# Walking a minibinder across an arginine-rich site on a Streptomyces CHASE domain-containing protein

Target, a CHASE domain-containing protein from Streptomyces (possibly one domain of it): MTSAVITLCVALTGYFATYLNGLRLSQRERSLERLNRQLAELYGPLLALVEANHGAYRMFSRLHPRDDGRNLFQHHPDRPGDQPPTDEELAEWRTWTEAIILPNQRAMRQILTTKADLLVEPEMPGLLMELYVFSAIDEIELPRWVTGTRTQLPQEYPAGAATRYVRARFDELKRKQTRLLGSRG
Starting binder, a 67-residue minibinder: RRREFRRFYRSLQARAAGNERARAYLAESQQDFRAQGYSVSDDFDMEIFVEEYLEGFAKFLAREEAR

## The site and the starting contacts

The target surface was rich in positive charge: Arg58, Arg62, Arg70, Arg79, Arg164 and Arg167 all lay within the binder's reach. The binder met them with acids, pairing Glu28 with Arg70 and Arg79, Asp42 with Arg167, Asp45 with Arg164, and Glu51 with Arg58. Between binder helices 2 and 3, the loop residues Gly37 and Tyr38 sat against the target's His54, Gly160, Ala161 and Arg164.

Every verdict on binding here came from a computed prediction about the interface; the structures were models too, and nothing was measured. Each round started from the running best, and its swaps were carried forward together only if the prediction improved.

## Round 1: phenylalanine 44 to histidine

Binder Phe44, in helix 3, packed against the target's Arg167. Under this swap, binding to the target was predicted to be better, so His44 joined the running best. The histidine still packed on Arg167. A more polar ring probably suited a charged neighbor better than a purely greasy one.

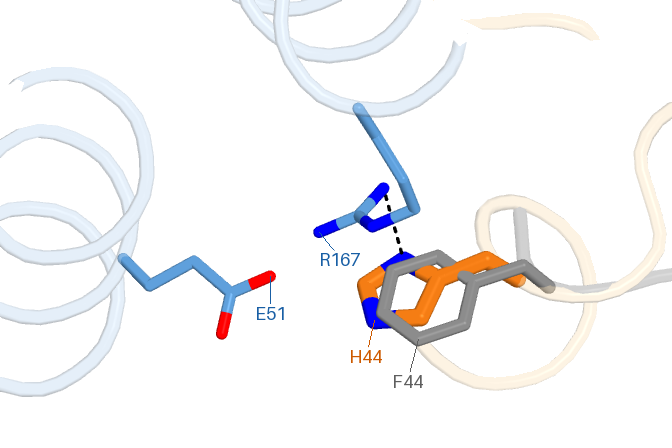
Phenylalanine 44 to histidine, with the old side chain in gray, the new one in orange and the target's Glu51 and Arg167 in blue. Each close-up shows one of several predicted models, with close polar atoms joined by dashes; the description keeps to bonds found in a majority of the models.

## Round 2: phenylalanine 60 to methionine

Binder Phe60, further along helix 3, made only marginal contact with the target's Asp68. The predicted outcome was a large loss of binding to the target, and Phe60 stayed. Met60 touched Asp68 just as lightly, but elsewhere binder Tyr38 lost its hydrogen bond to the target's His54. The local contacts don't explain so large a drop.

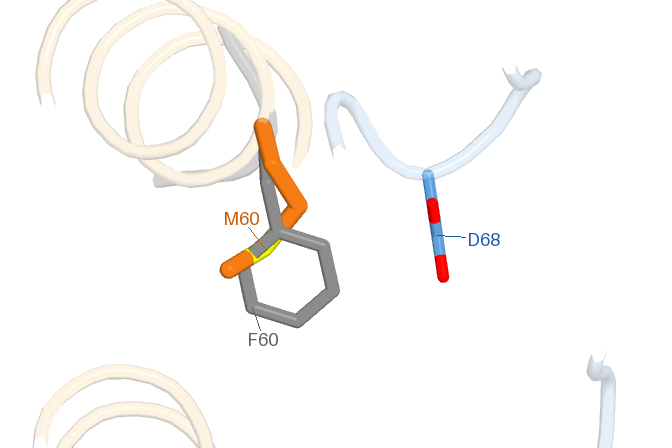
Phenylalanine 60 to methionine, near the target's Asp68.

## Round 3: tyrosine 25 to asparagine, serine 29 to glutamate, glutamate 51 to aspartate, glycine 56 to alanine

In helix 2, the side chain of binder Tyr25 hydrogen-bonded to the backbone of the target's Asp68 and Arg70 and packed on Arg70, while Ser29 hydrogen-bonded to Gln74. In helix 3, Glu51 paired with Arg58, and Gly56 grazed Asp68 and Gly69.

A quick pass on the four swaps suggested they would hurt binding badly, so none was kept. Asn25 held on to Asp68's backbone but lost Arg70's. Glu29 gave up Gln74 for Arg70 and the backbone of Asn71, and Asp51 paired with both Arg58 and Arg62. The smaller Asn25 may have covered Arg70 less well, but the round can't single out a culprit.

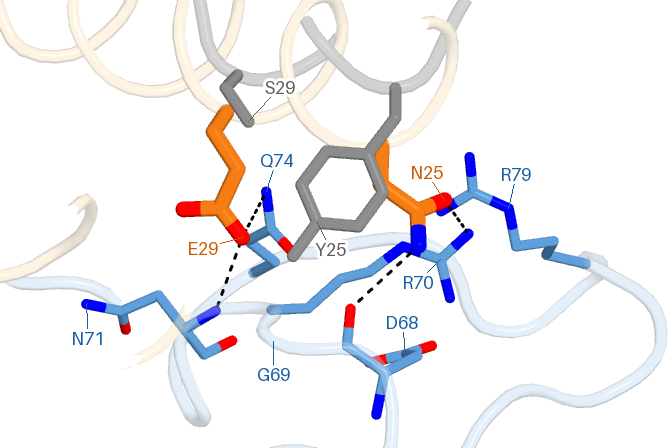
Tyrosine 25 to asparagine and serine 29 to glutamate, with the target's Asp68, Gly69, Arg70, Asn71, Gln74 and Arg79.

## Round 4: tyrosine 38 to leucine, histidine 44 to glutamate, glutamate 47 to aspartate, glycine 56 to proline

Binder Tyr38, in the loop, hydrogen-bonded to the target's His54 and packed on Gly160. In helix 3, His44 packed on Arg167, Glu47 had no lasting contact, and Gly56 brushed Asp68 and Gly69.

Much weaker binding to the target was computed for this set, and the running best stood. The model gave no trustworthy placement for the variant, so its new contacts can't be read. One likely factor is that leucine can't replace tyrosine's side-chain hydrogen bond to His54.

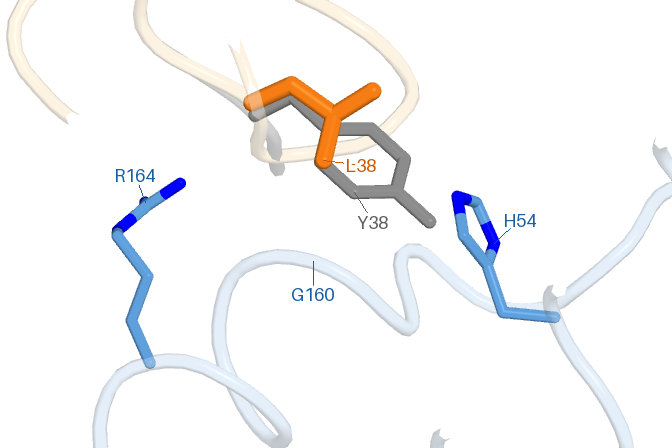
Tyrosine 38 to leucine, with the target's His54, Gly160 and Arg164.

## Round 5: glutamine 36 to alanine

Binder Gln36, at the end of helix 2, met the target's Ala159 and Gly160 through backbone-to-backbone hydrogen bonds. With alanine there, binding to the target was predicted to be better, and Ala36 was carried forward. Both backbone bonds remained, and binder Glu28 and Asp32 now packed on the target's His76. Since the backbone did the work here, the long polar side chain was probably dispensable.

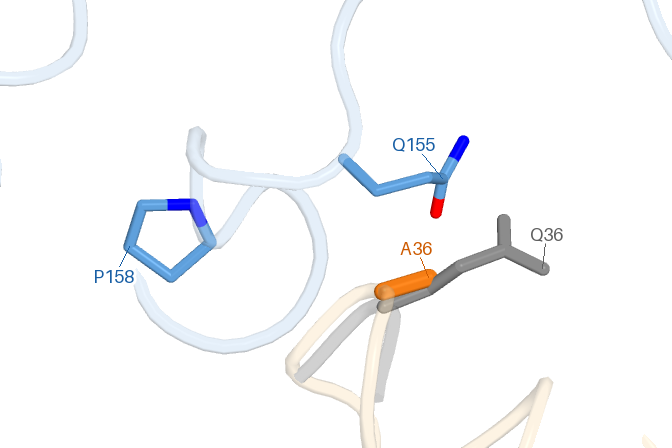
Glutamine 36 to alanine, with the target's Gln155 and Pro158.

## Round 6: alanine 35 to methionine, tyrosine 38 to leucine, glutamate 52 to glutamine, tyrosine 53 to leucine

Binder Ala35, in helix 2, had no steady contact, and Tyr38 kept its loop contacts with His54 and Gly160. In helix 3, Glu52 hydrogen-bonded to the target's His54, packed on Arg58 and reached Asn71 through its backbone; Tyr53 packed on Gln74.

The predicted outcome was a large loss of binding to the target, and all four swaps were dropped. The docked arrangement was too uncertain to interpret. Glutamine's lack of negative charge beside Arg58 may have contributed.

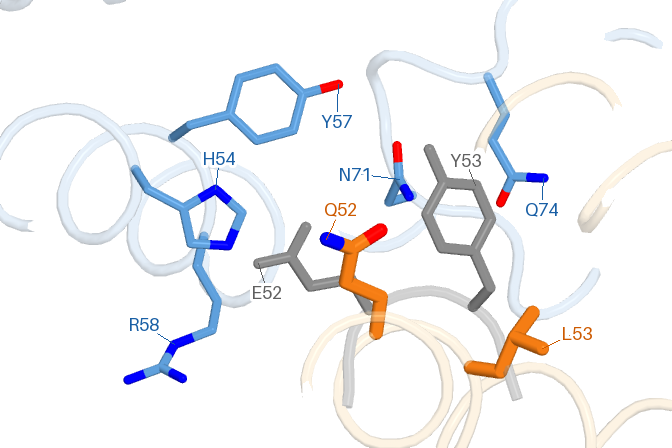
Glutamate 52 to glutamine and tyrosine 53 to leucine, laid onto the earlier design's pose, with the target's His54, Tyr57, Arg58, Asn71 and Gln74.

## Round 7: tyrosine 25 to lysine, glycine 37 to tyrosine, glutamate 52 to histidine, glycine 56 to glutamine

Tyr25 still gripped the target's Asp68 and Arg70, Glu52 still served His54 and Arg58, and Gly56 still skimmed Asp68 and Gly69. Binder Gly37, in the loop, used only its backbone, hydrogen-bonding to Ala161 and Arg164.

The quick pass on this set predicted serious harm to binding, so the running best was unchanged. Again, no reliable pose emerged. A bulky tyrosine at position 37 may have crowded a spot where the backbone sat close to the target.

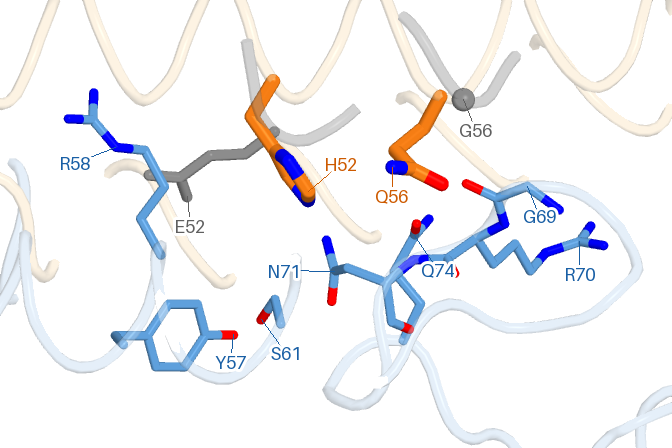
Glutamate 52 to histidine and glycine 56 to glutamine, laid onto the earlier design's pose, with the target's Tyr57, Arg58, Ser61, Gly69, Arg70, Asn71 and Gln74.

## Round 8: tyrosine 38 to leucine, histidine 44 to tryptophan, isoleucine 48 to histidine, glutamate 52 to tyrosine

Three of these binder residues had known roles: Tyr38 at His54 and Gly160, His44 at Arg167, and Glu52 at His54 and Arg58. Ile48, in helix 3, made slight contact with the target's His54.

Far weaker binding to the target was computed, and nothing was carried forward. The variant's pose was not dependable. Tyrosine 52 would have removed a negative charge near Arg58, a plausible cost, though the four effects can't be separated.

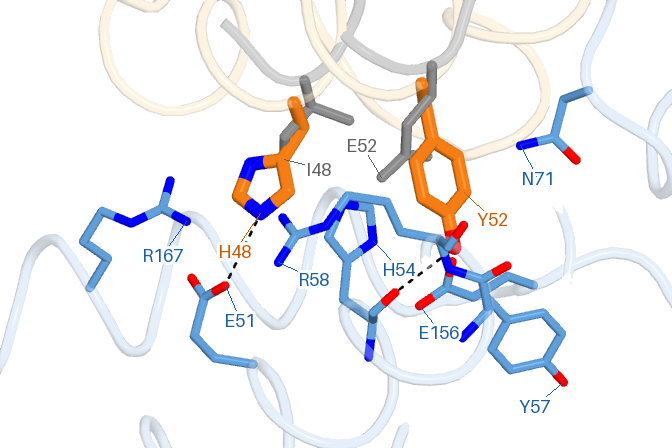
Glutamate 52 to tyrosine and isoleucine 48 to histidine, with the target's Glu51, His54, Tyr57, Arg58, Asn71, Glu156 and Arg167.

## Round 9: arginine 3 to glutamate, tyrosine 25 to arginine, serine 39 to aspartate, arginine 63 to lysine

Binder Arg3, in helix 1, touched nothing on the target. Tyr25 bonded to the backbone of Asp68 and Arg70, loop residue Ser39 lightly met Arg164, and Arg63, in helix 3, hydrogen-bonded to the backbone of Asp67.

With all four swaps, binding to the target was predicted to be better, and they entered the running best together. Arg25 kept Asp68's backbone and packed on Arg70 despite the like charge; Lys63 kept Asp67's backbone. Binder Asp32 traded His76 for a salt bridge with Arg79. Aspartate 39 probably helped by placing a negative charge near Arg164, but no swap was tested alone.

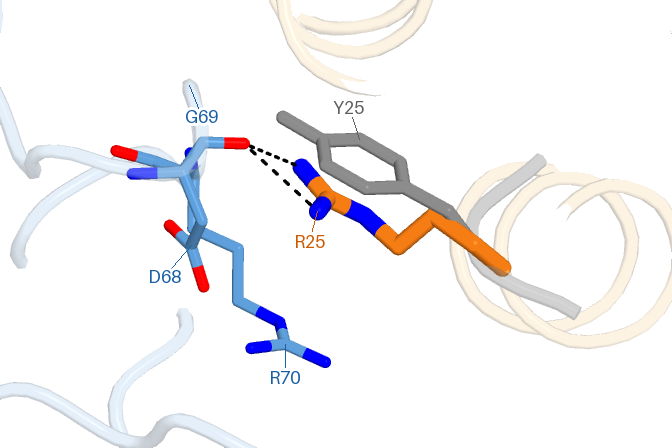
Tyrosine 25 to arginine, with the target's Asp68, Gly69 and Arg70.

## Round 10: aspartate 39 to proline, glutamate 52 to leucine, tyrosine 53 to arginine, phenylalanine 60 to histidine

Asp39 lay lightly against the target's Arg164, Tyr53 packed on Gln74, and Phe60 grazed Asp68. Glu52 now formed a salt bridge with Arg58 as well as contacting His54.

The predicted outcome was a large loss of binding to the target, and the running best held. The model could not place the variant with confidence. Leucine 52 can't form a salt bridge with Arg58, which is one likely contributor among four.

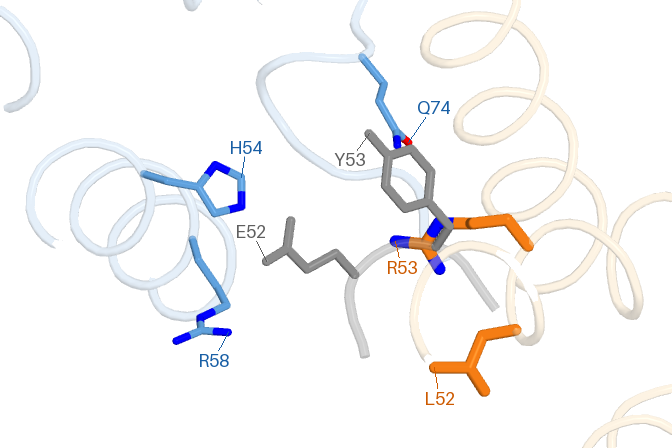
Glutamate 52 to leucine and tyrosine 53 to arginine, laid onto the earlier design's pose, with the target's His54, Arg58 and Gln74.

## Round 11: arginine 25 to tyrosine, alanine 36 to glutamine, aspartate 39 to serine, histidine 44 to glutamate

The first three swaps restored starting residues. Arg25 had been working at Asp68 and Arg70, Ala36 at Gly160 through its backbone, Asp39 lightly at Arg164, and His44 at Arg167.

A quick pass predicted that the set would hurt binding badly, and it was set aside. Yet Tyr25 regained Arg70's backbone, and Glu44 formed a salt bridge with Arg167. Against that, binder Asp32 lost its salt bridge with Arg79, and Glu28 no longer packed there. That lost charge pairing may have mattered, but the contacts don't fully account for the drop.

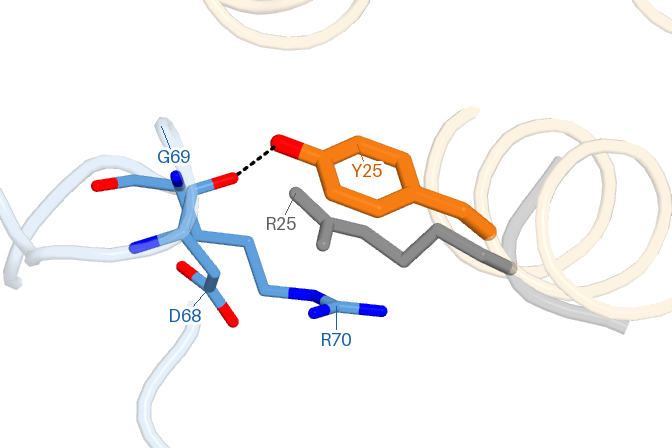
Arginine 25 to tyrosine, with the target's Asp68, Gly69 and Arg70.

## Round 12: arginine 1 to serine, phenylalanine 5 to glutamine, arginine 6 to glutamate, serine 41 to alanine

None of these binder residues touched the target: Arg1 lay in the leading loop, Phe5 and Arg6 in helix 1, and Ser41 in the loop before helix 3.

Tighter binding to the target was computed, and all four swaps were carried forward. They still made no contact, and Tyr53 even lost its packing on the target's Gln74. The contacts therefore offer no explanation; shedding positive charge may have eased long-range repulsion from the arginine-rich target.

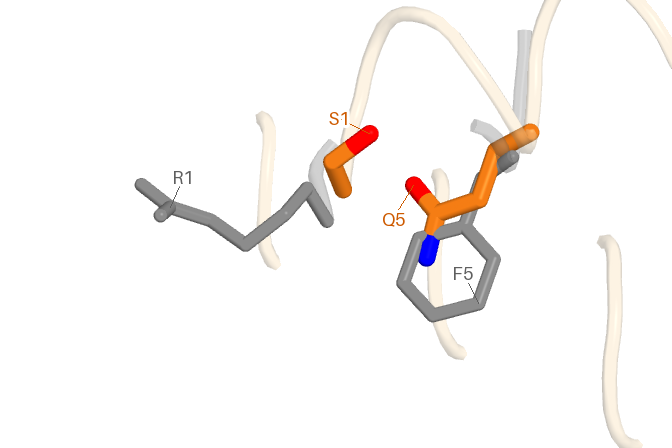
Arginine 1 to serine and phenylalanine 5 to glutamine, with no target residue close enough to be drawn.

## Round 13: histidine 44 to arginine

By now, binder His44 both packed on the target's Arg167 and hydrogen-bonded to it. Under this swap, binding to the target was predicted to be about the same, so His44 stayed. Arg44 still packed on Arg167, but lost the hydrogen bond and brought like charges together. Its longer side chain may have offset those costs.

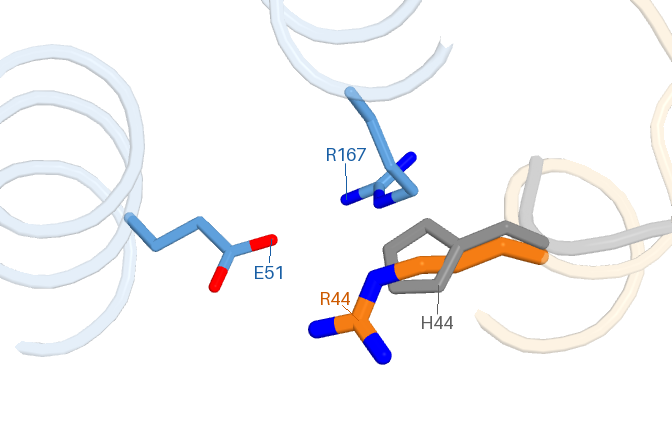
Histidine 44 to arginine, with the target's Glu51 and Arg167.

## Round 14: glycine 37 to serine

Gly37 still relied on its backbone, bonding to the target's Ala161 and Arg164. The predicted outcome of this lone swap was a large loss of binding to the target, and glycine was retained. No convincing docked pose was found. Even serine's small side chain was probably too much here.

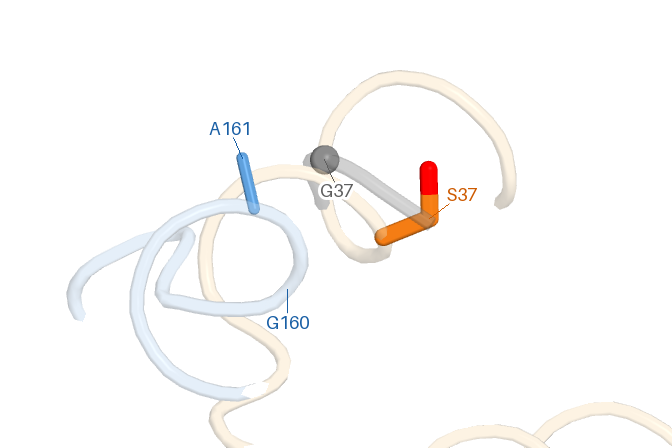
Glycine 37 to serine, laid onto the earlier design's pose, with the target's Gly160 and Ala161.

## Round 15: tyrosine 38 to arginine

Tyr38 still hydrogen-bonded to the target's His54 and packed on Gly160. Much weaker binding to the target was computed for arginine, and the running best stood. Surprisingly, Arg38 kept both contacts, while binder Asp32 packed on Gln74 and Asp45 on Arg164. The contacts don't explain the loss; an added positive charge near Arg164 is one possible reason.

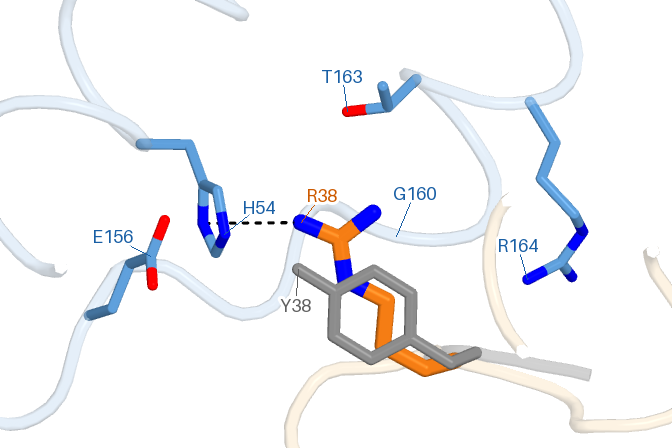
Tyrosine 38 to arginine, with the target's His54, Glu156, Gly160, Thr163 and Arg164.

## The final design

The overall best was the design from round 12, carrying ten swaps and predicted to bind far better than the start: SREEQERFYRSLQARAAGNERARARLAESQQDFRAAGYDVADDHDMEIFVEEYLEGFAKFLAKEEAR

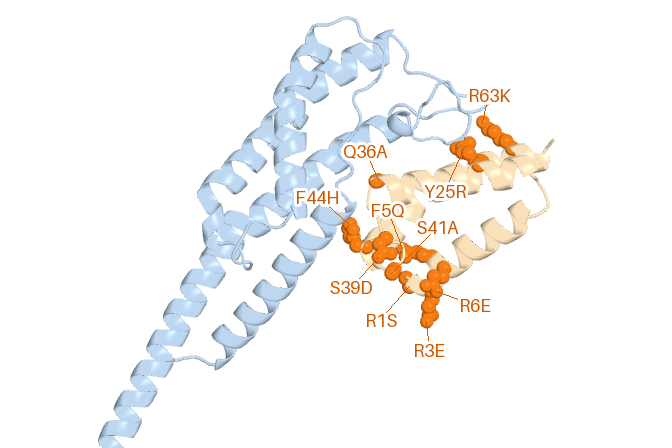
The whole final complex, with the target in pale blue, the binder in pale orange and the side chains that differ from the start as orange spheres.

## What this target wants from a binder

The predictions favored acids facing the target's arginines: Glu28 and Asp32 toward Arg79, Asp45 toward Arg164, and Glu51 and Glu52 toward Arg58. Every replacement of Glu52 fell in a losing set, so keeping it is prudent, though its own effect was never isolated.

The loop was the least forgiving region. Position 37 favored glycine, since serine alone was costly. Position 38 favored tyrosine: arginine alone failed, and leucine appeared only in losing sets. In helix 3, Phe60 was also worth keeping, although its light contact doesn't show why.

Position 44 favored a polar side chain able to pack on Arg167. Histidine improved on phenylalanine, and arginine roughly matched histidine; glutamate and tryptophan appeared only in losing sets. At position 36, small alanine was enough because the backbone made the contact.

Arg25, Asp39 and Lys63 arrived in one winning set, so their separate merits remain uncertain. The same holds for the helix 1 changes, which hint that less positive charge away from the interface may help. The things to avoid were bulk at position 37, loss of the tyrosine at 38, and loss of negative charge opposite the arginines.